# A nanobody against the bS18 alanine N-acetyltransferase

A glutamate on a β-strand offers a negative charge among the aromatic and aliphatic side chains of this binding site. It belongs to the target, [ribosomal protein bS18]-alanine N-acetyltransferase from Eubacteriales, and the binder is a 124-residue nanobody. All structures and binding outcomes here are computed predictions, not experimental measurements.

Target sequence: MPLIRPMCLEDLTEITYWEPILFGLSAWSREDYEQEMTENPFSHYFIAEVDGRIAGYLGVYLAYEHAEILTLATIPDYQRQGIARSLLHHAFDLARQAGCQVMSLEVRQSNQRAIALYQSEGFARVAVRKNYYADHEHADLMIKEMRENG

Starting nanobody: QVQLQESGGGLVQAGGSLRLSCAASEHTSSFKSAGWFRQAPGKEREFVAAILKKNDYEYYADSVKGRFTISRDNAKRTQYLQMSSLKPEDTAVYYCAAGYARLFLDLPKLYQYWGQGTQVTVSS

Predicted structure:
Amino acid sequence: MPLIRPMCLEDLTEITYWEPILFGLSAWSREDYEQEMTENPFSHYFIAEVDGRIAGYLGVYLAYEHAEILTLATIPDYQRQGIARSLLHHAFDLARQAGCQVMSLEVRQSNQRAIALYQSEGFARVAVRKNYYADHEHADLMIKEMRENG
Amino acid sequence: QVQLQESGGGLVQAGGSLRLSCAASEHTSSFKSAGWFRQAPGKEREFVAAILKKNDYEYYADSVKGRFTISRDNAKRTQYLQMSSLKPEDTAVYYCAAGYARLFLDLPKLYQYWGQGTQVTVSS
């Protein structure tokens, strides 16, 4: 089971190593993460740890009645261990605690594994953003309604 | 604190053009989105256009598609709304906005910073 903790600036060396490997042209720079962590009052970043090592990371935006998954990643050696699902559940808990009514995300249409995960967690595609990425791939816009669950 | 200021509003005949500008008082490198909204008397503020900082992806309300163009100039800390083929129905106070959301950019409450507004009046 991963331990989920807030991201620290010290994590960025490892995270920015994985960013281009996992996201290619969509990778964030160290400066992007630093700005998000110090200047964006609505974004929150987390690390999933397994045995003291970074196994995945999450960025979530929370404002008013809306939440957004900003980034969600699993380090390759830790895939198929439920890391992404654990990070998503953490994001759901934060959104519910903040009173958010909807959570949204964008995802490459070619990323069928991520789309399947999101659908299994209650996200549905509501729009397509054509030629959204730099390589002209389309993005799916997906929404989950945040419901009060006992 | 970041302040936004619109300019370029005024009176124009139907079919005419105007270019609105919105200047930011300081660098806004952490903002994700910029938008334009408008409000006619007695109506709620409605979405006009938005642009994402990341990739300049543009969004438009159906009522303005093909007539209005949003753009930005980072060096001048300025965003623009080029309005063409103006109609009397476009008469409103136009507001620029900026914020941290990347999705649902047609919702005013998702923008954290707003200008004071500039009047656009389109005569028939």

Residues are numbered sequentially along each chain, not by an antibody scheme. Each step makes one substitution in the current lead, the best design so far, beginning with the starting nanobody.

## 1. Position 112 in CDR3

What does an acidic side chain do here, as in p.Gln112Asp? The design ranks lower. Both glutamine and aspartate rest against target Phe42, and binder Arg102 even gains a hydrogen bond to the backbone of target Ile69. The contacts do not explain the drop, though a charge beside a nonpolar ring may be costly.

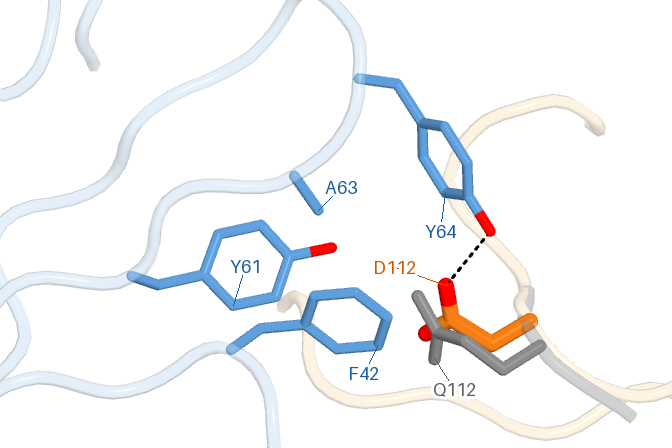
Close-up of p.Gln112Asp with target Phe42 and Tyr61, showing the old side chain in gray, the new one in orange and the target's residues in blue. These views use one predicted model apiece and draw its polar contacts as dashes; the description keeps to bonds found in a majority of the models.

## 2. Position 57 in CDR2

How does p.Tyr57Ile, an aliphatic group for an aromatic one, fare? It is far less likely to bind, by the model. The tyrosine lies against target Arg129 and Tyr132 and hydrogen-bonds to the backbone of Lys130. With isoleucine no reliable pose emerges, so the ring's importance can only be inferred.

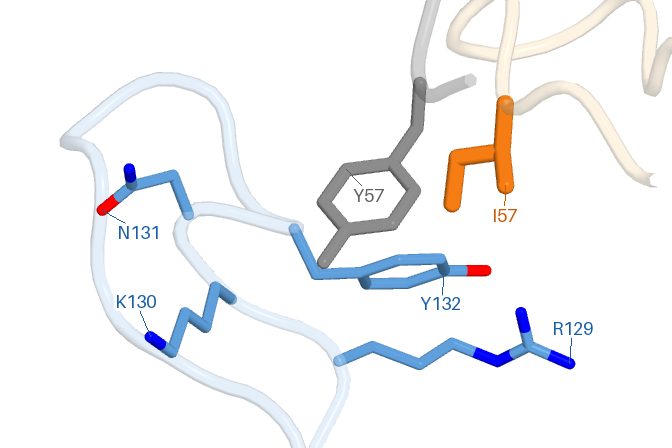
The p.Tyr57Ile substitution with target Arg129, Lys130 and Tyr132.

## 3. Position 55 in CDR2

What follows from p.Asn55Met? The ranking hardly moves. Asparagine's hydrogen bond to the backbone of target Tyr132 gives way to methionine packing against Tyr132 and Tyr133, apparently an even trade. Asn55 stays.

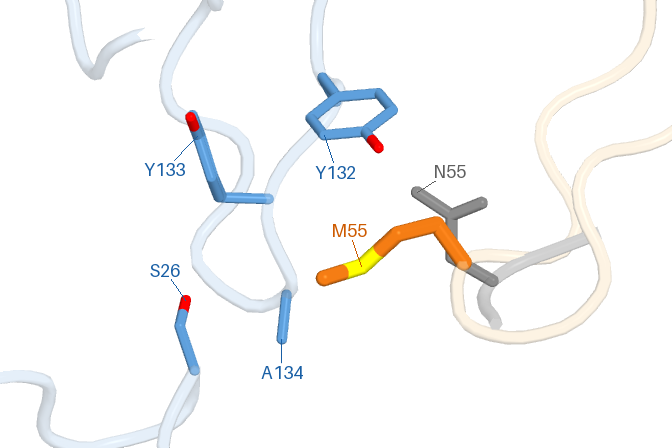
The p.Asn55Met substitution with target Tyr132 and Tyr133.

## 4. Position 110 in CDR3

How does the loop respond to p.Leu110Pro? The design ranks about level with the current lead, which stays. Leucine leans on target His66, whereas proline only grazes Tyr61, suggesting that the leucine's contact contributes little.

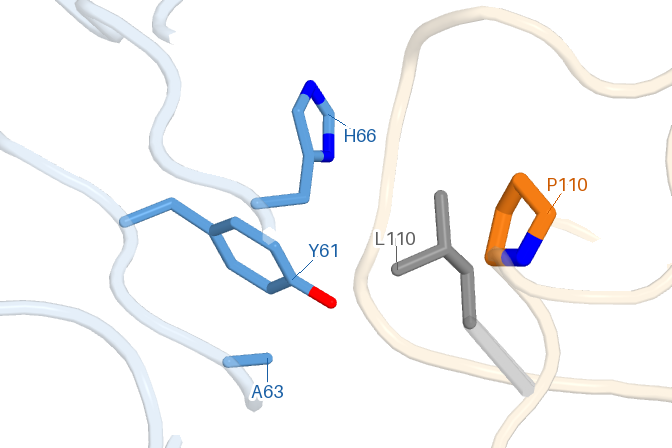
The p.Leu110Pro substitution with target Tyr61 and His66.

## 5. Position 109 in CDR3

What does the charge reversal p.Lys109Glu do? Predicted binding is essentially unchanged, and Lys109 stays. Its salt bridge with target Glu65 disappears in the variant, where glutamate just brushes Tyr64. Ion pairs exposed to water often add little, which may be the case here.

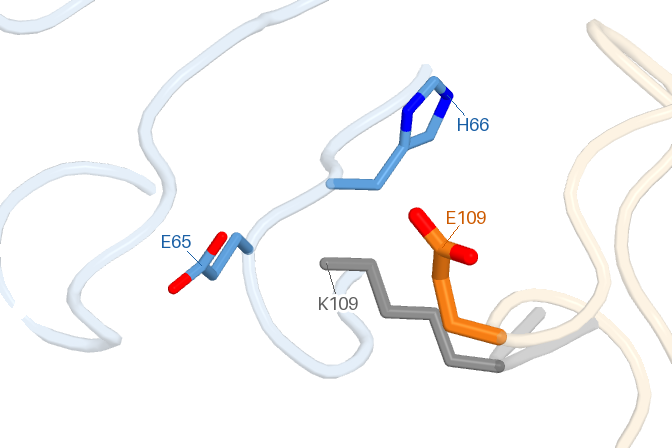
The p.Lys109Glu substitution with target Glu65 and His66.

## 6. Position 55 in CDR2

What about an aromatic ring, through p.Asn55Tyr? It ranks much the same and is not kept. In place of the bond to target Tyr132's backbone, tyrosine hydrogen-bonds to Ser26 and covers Tyr132, Tyr133 and Ala134. Touching more of the target does not necessarily improve a design.

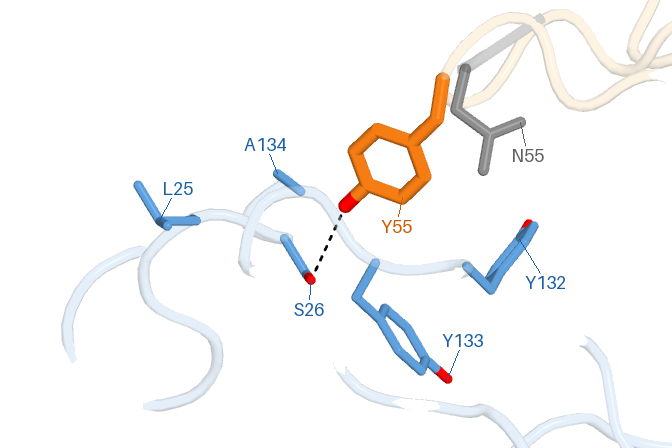
The p.Asn55Tyr substitution with target Ser26, Tyr132, Tyr133 and Ala134.

## 7. Position 103 in CDR3

How does the smaller, polar side chain of p.Leu103Thr compare? It ranks higher and becomes the current lead. Leucine packs against target Glu68, Ser104, Leu105 and Leu141. Threonine keeps all but Leu105, adds hydrogen bonds to Glu68 and Ser104, and also bonds to Glu68 through its backbone.

A hydroxyl probably suits this partly polar strand surface better than hydrocarbon alone. The gain comes even though binder Tyr57 loses its bond to target Lys130 and binder Tyr59 lets go of target Arg129.

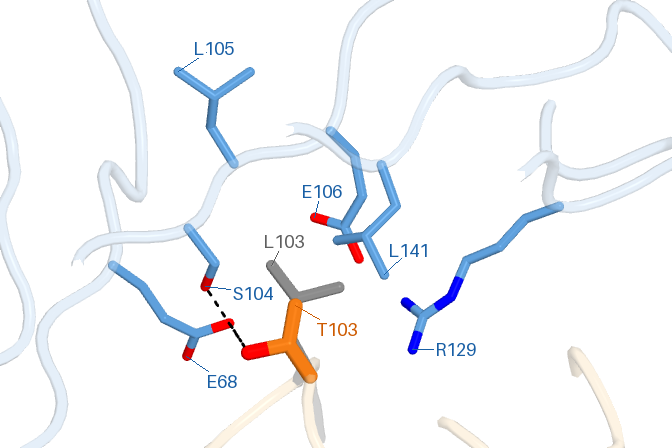
The p.Leu103Thr substitution with target Glu68, Ser104, Leu105 and Leu141.

## 8. Position 55 in CDR2

Does the short, branched side chain of p.Asn55Val make a difference? Hardly any, by the model, so Asn55 remains. Valine rests on target Tyr132 instead of bonding to its backbone. Methionine, tyrosine and valine all roughly match asparagine, so this position appears permissive.

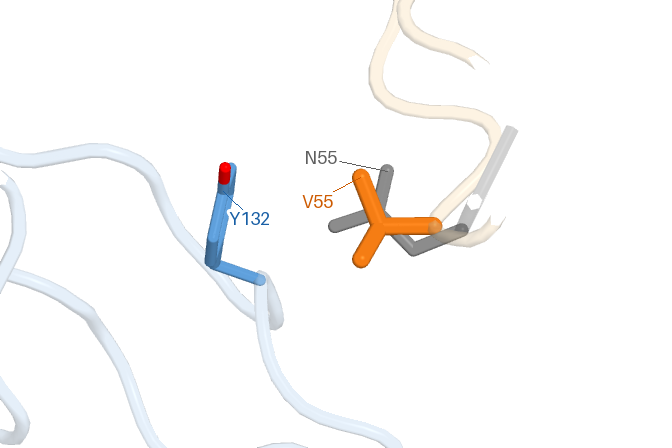
The p.Asn55Val substitution with target Tyr132.

## 9. Position 110 in CDR3

What does a positive charge bring in p.Leu110Arg? The design holds about the same rank, and Leu110 stays. In the current lead, leucine touches target Tyr64 and His66. Arginine keeps His66 and forms a salt bridge with Glu68, while contacts elsewhere come and go. As with proline, side-chain identity seems to matter little here.

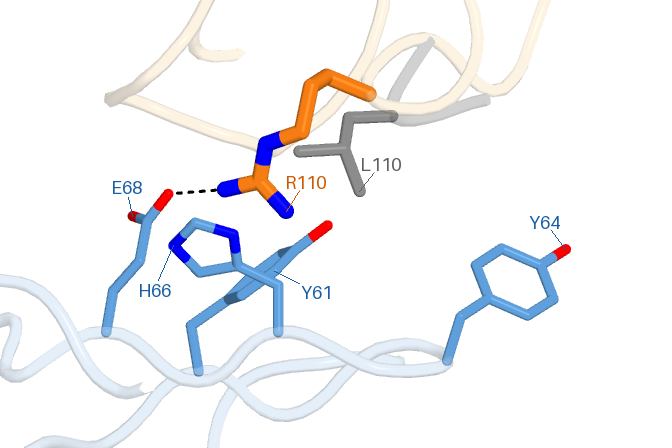
The p.Leu110Arg substitution with target Tyr64, His66 and Glu68.

## 10. Position 100 in CDR3

What happens when p.Tyr100Ala trims a ring to a methyl group? The design is less likely to bind, by the model. Tyrosine spreads across the target loop at Asn40, Pro41 and Phe42, while alanine touches only Phe42 and Tyr61. Binder Ser30 also loses contact with target Glu39. The broad ring probably covers surface that a methyl cannot reach.

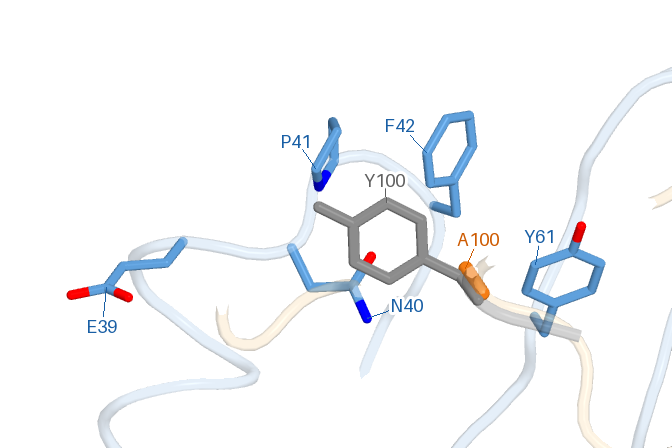
The p.Tyr100Ala substitution with target Asn40, Pro41, Phe42 and Tyr61.

## 11. Position 57 in CDR2

How does p.Tyr57Ile behave with Thr103 in the binder? It ranks below the current lead. This time there is a pose to inspect: isoleucine scarcely reaches target Arg129 and Tyr132, against which tyrosine packs, and binder Leu52 loses its contact with Tyr132. Since the current lead already lacks the bond to target Lys130, the ring's packing looks like the valuable feature.

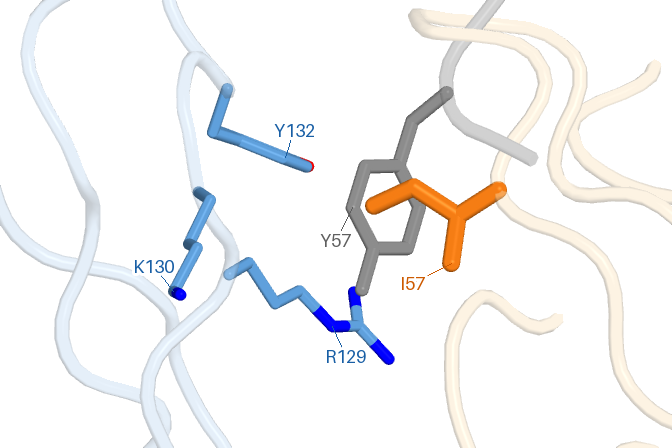
The p.Tyr57Ile substitution with target Arg129 and Tyr132.

## 12. Position 105 in CDR3

What is the effect of removing a side chain with p.Leu105Gly? The design ranks far lower. Leucine only skims target Arg129, and glycine makes no lasting contact, yet the pose shifts. Binder Arg102 loses hydrogen bonds to target Leu70 and Arg129, and binder Thr103 loses its bond to target Ser104. Leucine may support the loop's shape, which flexible glycine would loosen.

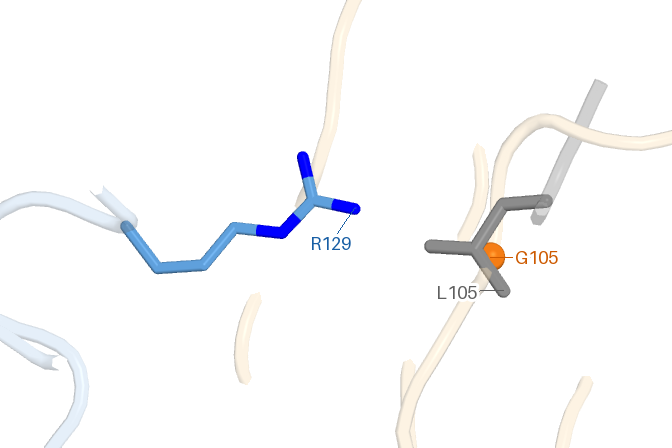
The p.Leu105Gly substitution with target Arg129.

## 13. Position 54 in CDR2

Does exchanging one positive residue for another, p.Lys54Arg, matter? Yes: the design is more likely to bind, by the model, and becomes the current lead. Arginine preserves lysine's salt bridge with target Asp32 and adds a hydrogen bond to the backbone of Ala27. Its guanidinium group has several hydrogen-bond donors, which plausibly lets it engage helix and loop together.

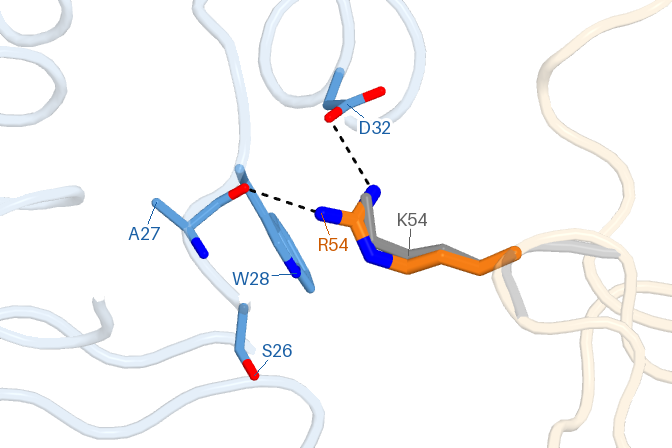
The p.Lys54Arg substitution with target Ala27 and Asp32.

## 14. Position 103 in CDR3

With Arg54 in the binder, what does the reversion p.Thr103Leu do? It ranks lower, so Thr103 stays. Leucine packs more widely, reaching target Leu105 and Glu106, but forfeits the hydrogen bonds to Glu68 and Ser104. Agreement with step 7 strengthens the inference that polar pairing matters more here than bulk.

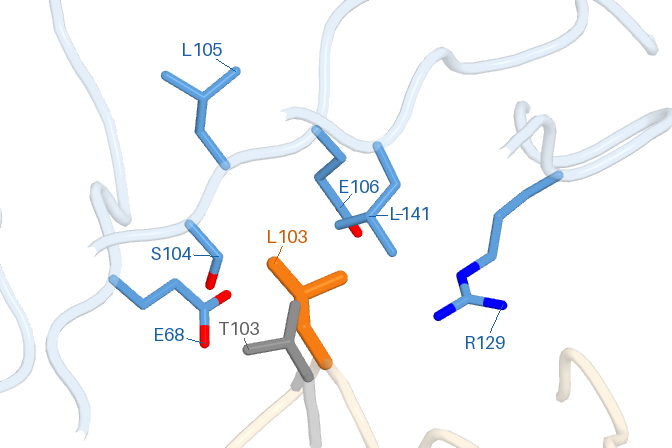
The p.Thr103Leu substitution with target Glu68, Ser104 and Leu141.

## 15. Position 105 in CDR3

How does another hydrophobic residue serve, as in p.Leu105Met? The model rates it less likely to bind. Both side chains merely graze target Arg129, but neighboring contacts rearrange: binder Arg102 loses hydrogen bonds to target Glu68 and Ile69, while binder Thr103 gains bonds to target Glu106 and Arg129. Together with glycine, this suggests that leucine's branched shape helps position the loop.

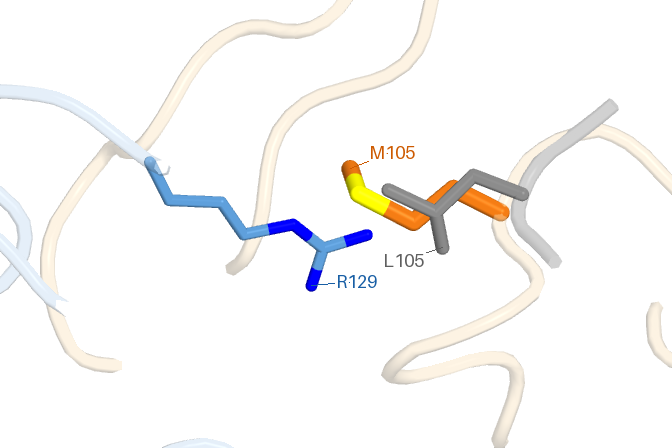
The p.Leu105Met substitution with target Arg129.

## 16. Position 54 in CDR2

What comes of replacing charge with a ring in p.Arg54Tyr? The design falls far down the ranking. Tyrosine settles against target Tyr132, giving up both the Asp32 salt bridge and the Ala27 hydrogen bond. Binder Arg102 also loses its salt bridge with target Glu106. Lysine and arginine both pair with Asp32, so positive charge appears important here.

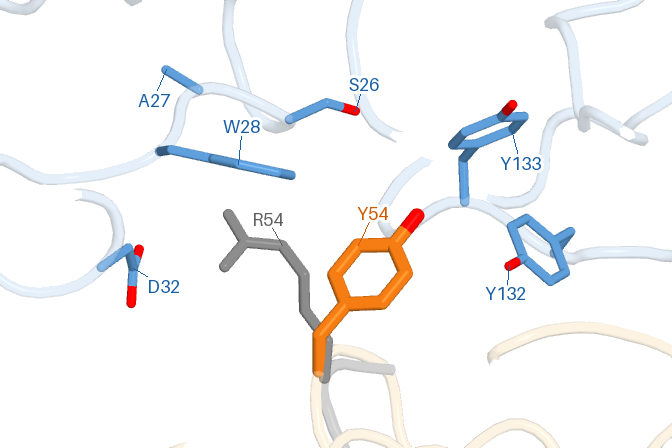
The p.Arg54Tyr substitution with target Ala27, Asp32 and Tyr132.

## 17. Position 52 in CDR2

How does p.Leu52Asn, polar but similar in size, perform? It is much less likely to bind, by the model. Leucine's packing against target Tyr132 becomes a hydrogen bond, and binder Arg102 loses bonds to target Glu106 and Arg129. Contacts gained elsewhere do not compensate. This spot beside the ring seems to favor a nonpolar partner.

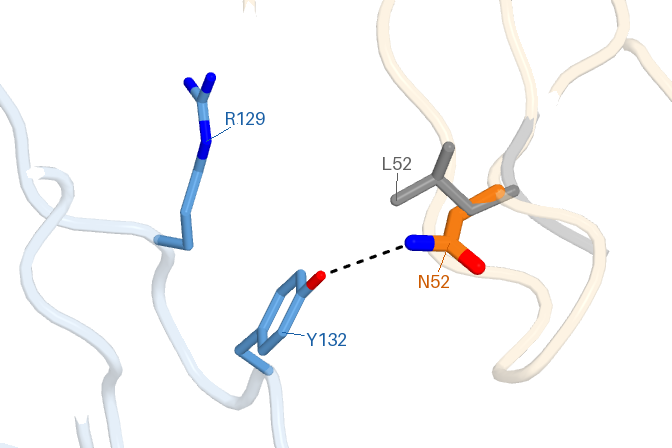
The p.Leu52Asn substitution with target Arg129 and Tyr132.

## What the target wants from a binder

The best design is the one from step 13, carrying p.Leu103Thr and p.Lys54Arg. It ranks far higher than the starting nanobody, with moderate confidence in its predicted interface.

Final nanobody: QVQLQESGGGLVQAGGSLRLSCAASEHTSSFKSAGWFRQAPGKEREFVAAILKRNDYEYYADSVKGRFTISRDNAKRTQYLQMSSLKPEDTAVYYCAAGYARTFLDLPKLYQYWGQGTQVTVSS

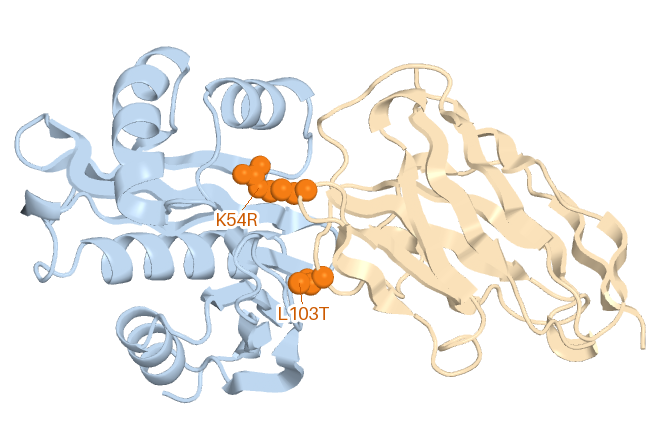
The final complex, with the target in pale blue, the binder in pale orange and side chains that differ from the start as orange spheres.

In the binder's CDR3, the predictions favor a small hydroxyl-bearing residue at 103 to pair with target Glu68 and Ser104, a broad ring at 100 against the target's Asn40–Phe42 loop, and leucine at 105, probably for loop shape. Binder Arg102 bridges target Glu68 and Glu106, and binder Phe104 packs against target His66, Val102 and Ile143. Both look central, but neither is varied, nor are the CDR1 contacts with the target's helix.

In CDR2, the predictions favor arginine at 54 for target Asp32 and Ala27, nonpolar leucine at 52 against target Tyr132, and an aromatic ring at 57 against target Arg129 and Tyr132.

Binder positions 55, 109 and 110 tolerate the substitutions tried. The predictions argue against losing the rings at 57 and 100, replacing the charge at 54 with tyrosine, and placing asparagine at 52, leucine at 103, glycine or methionine at 105, or aspartate at 112.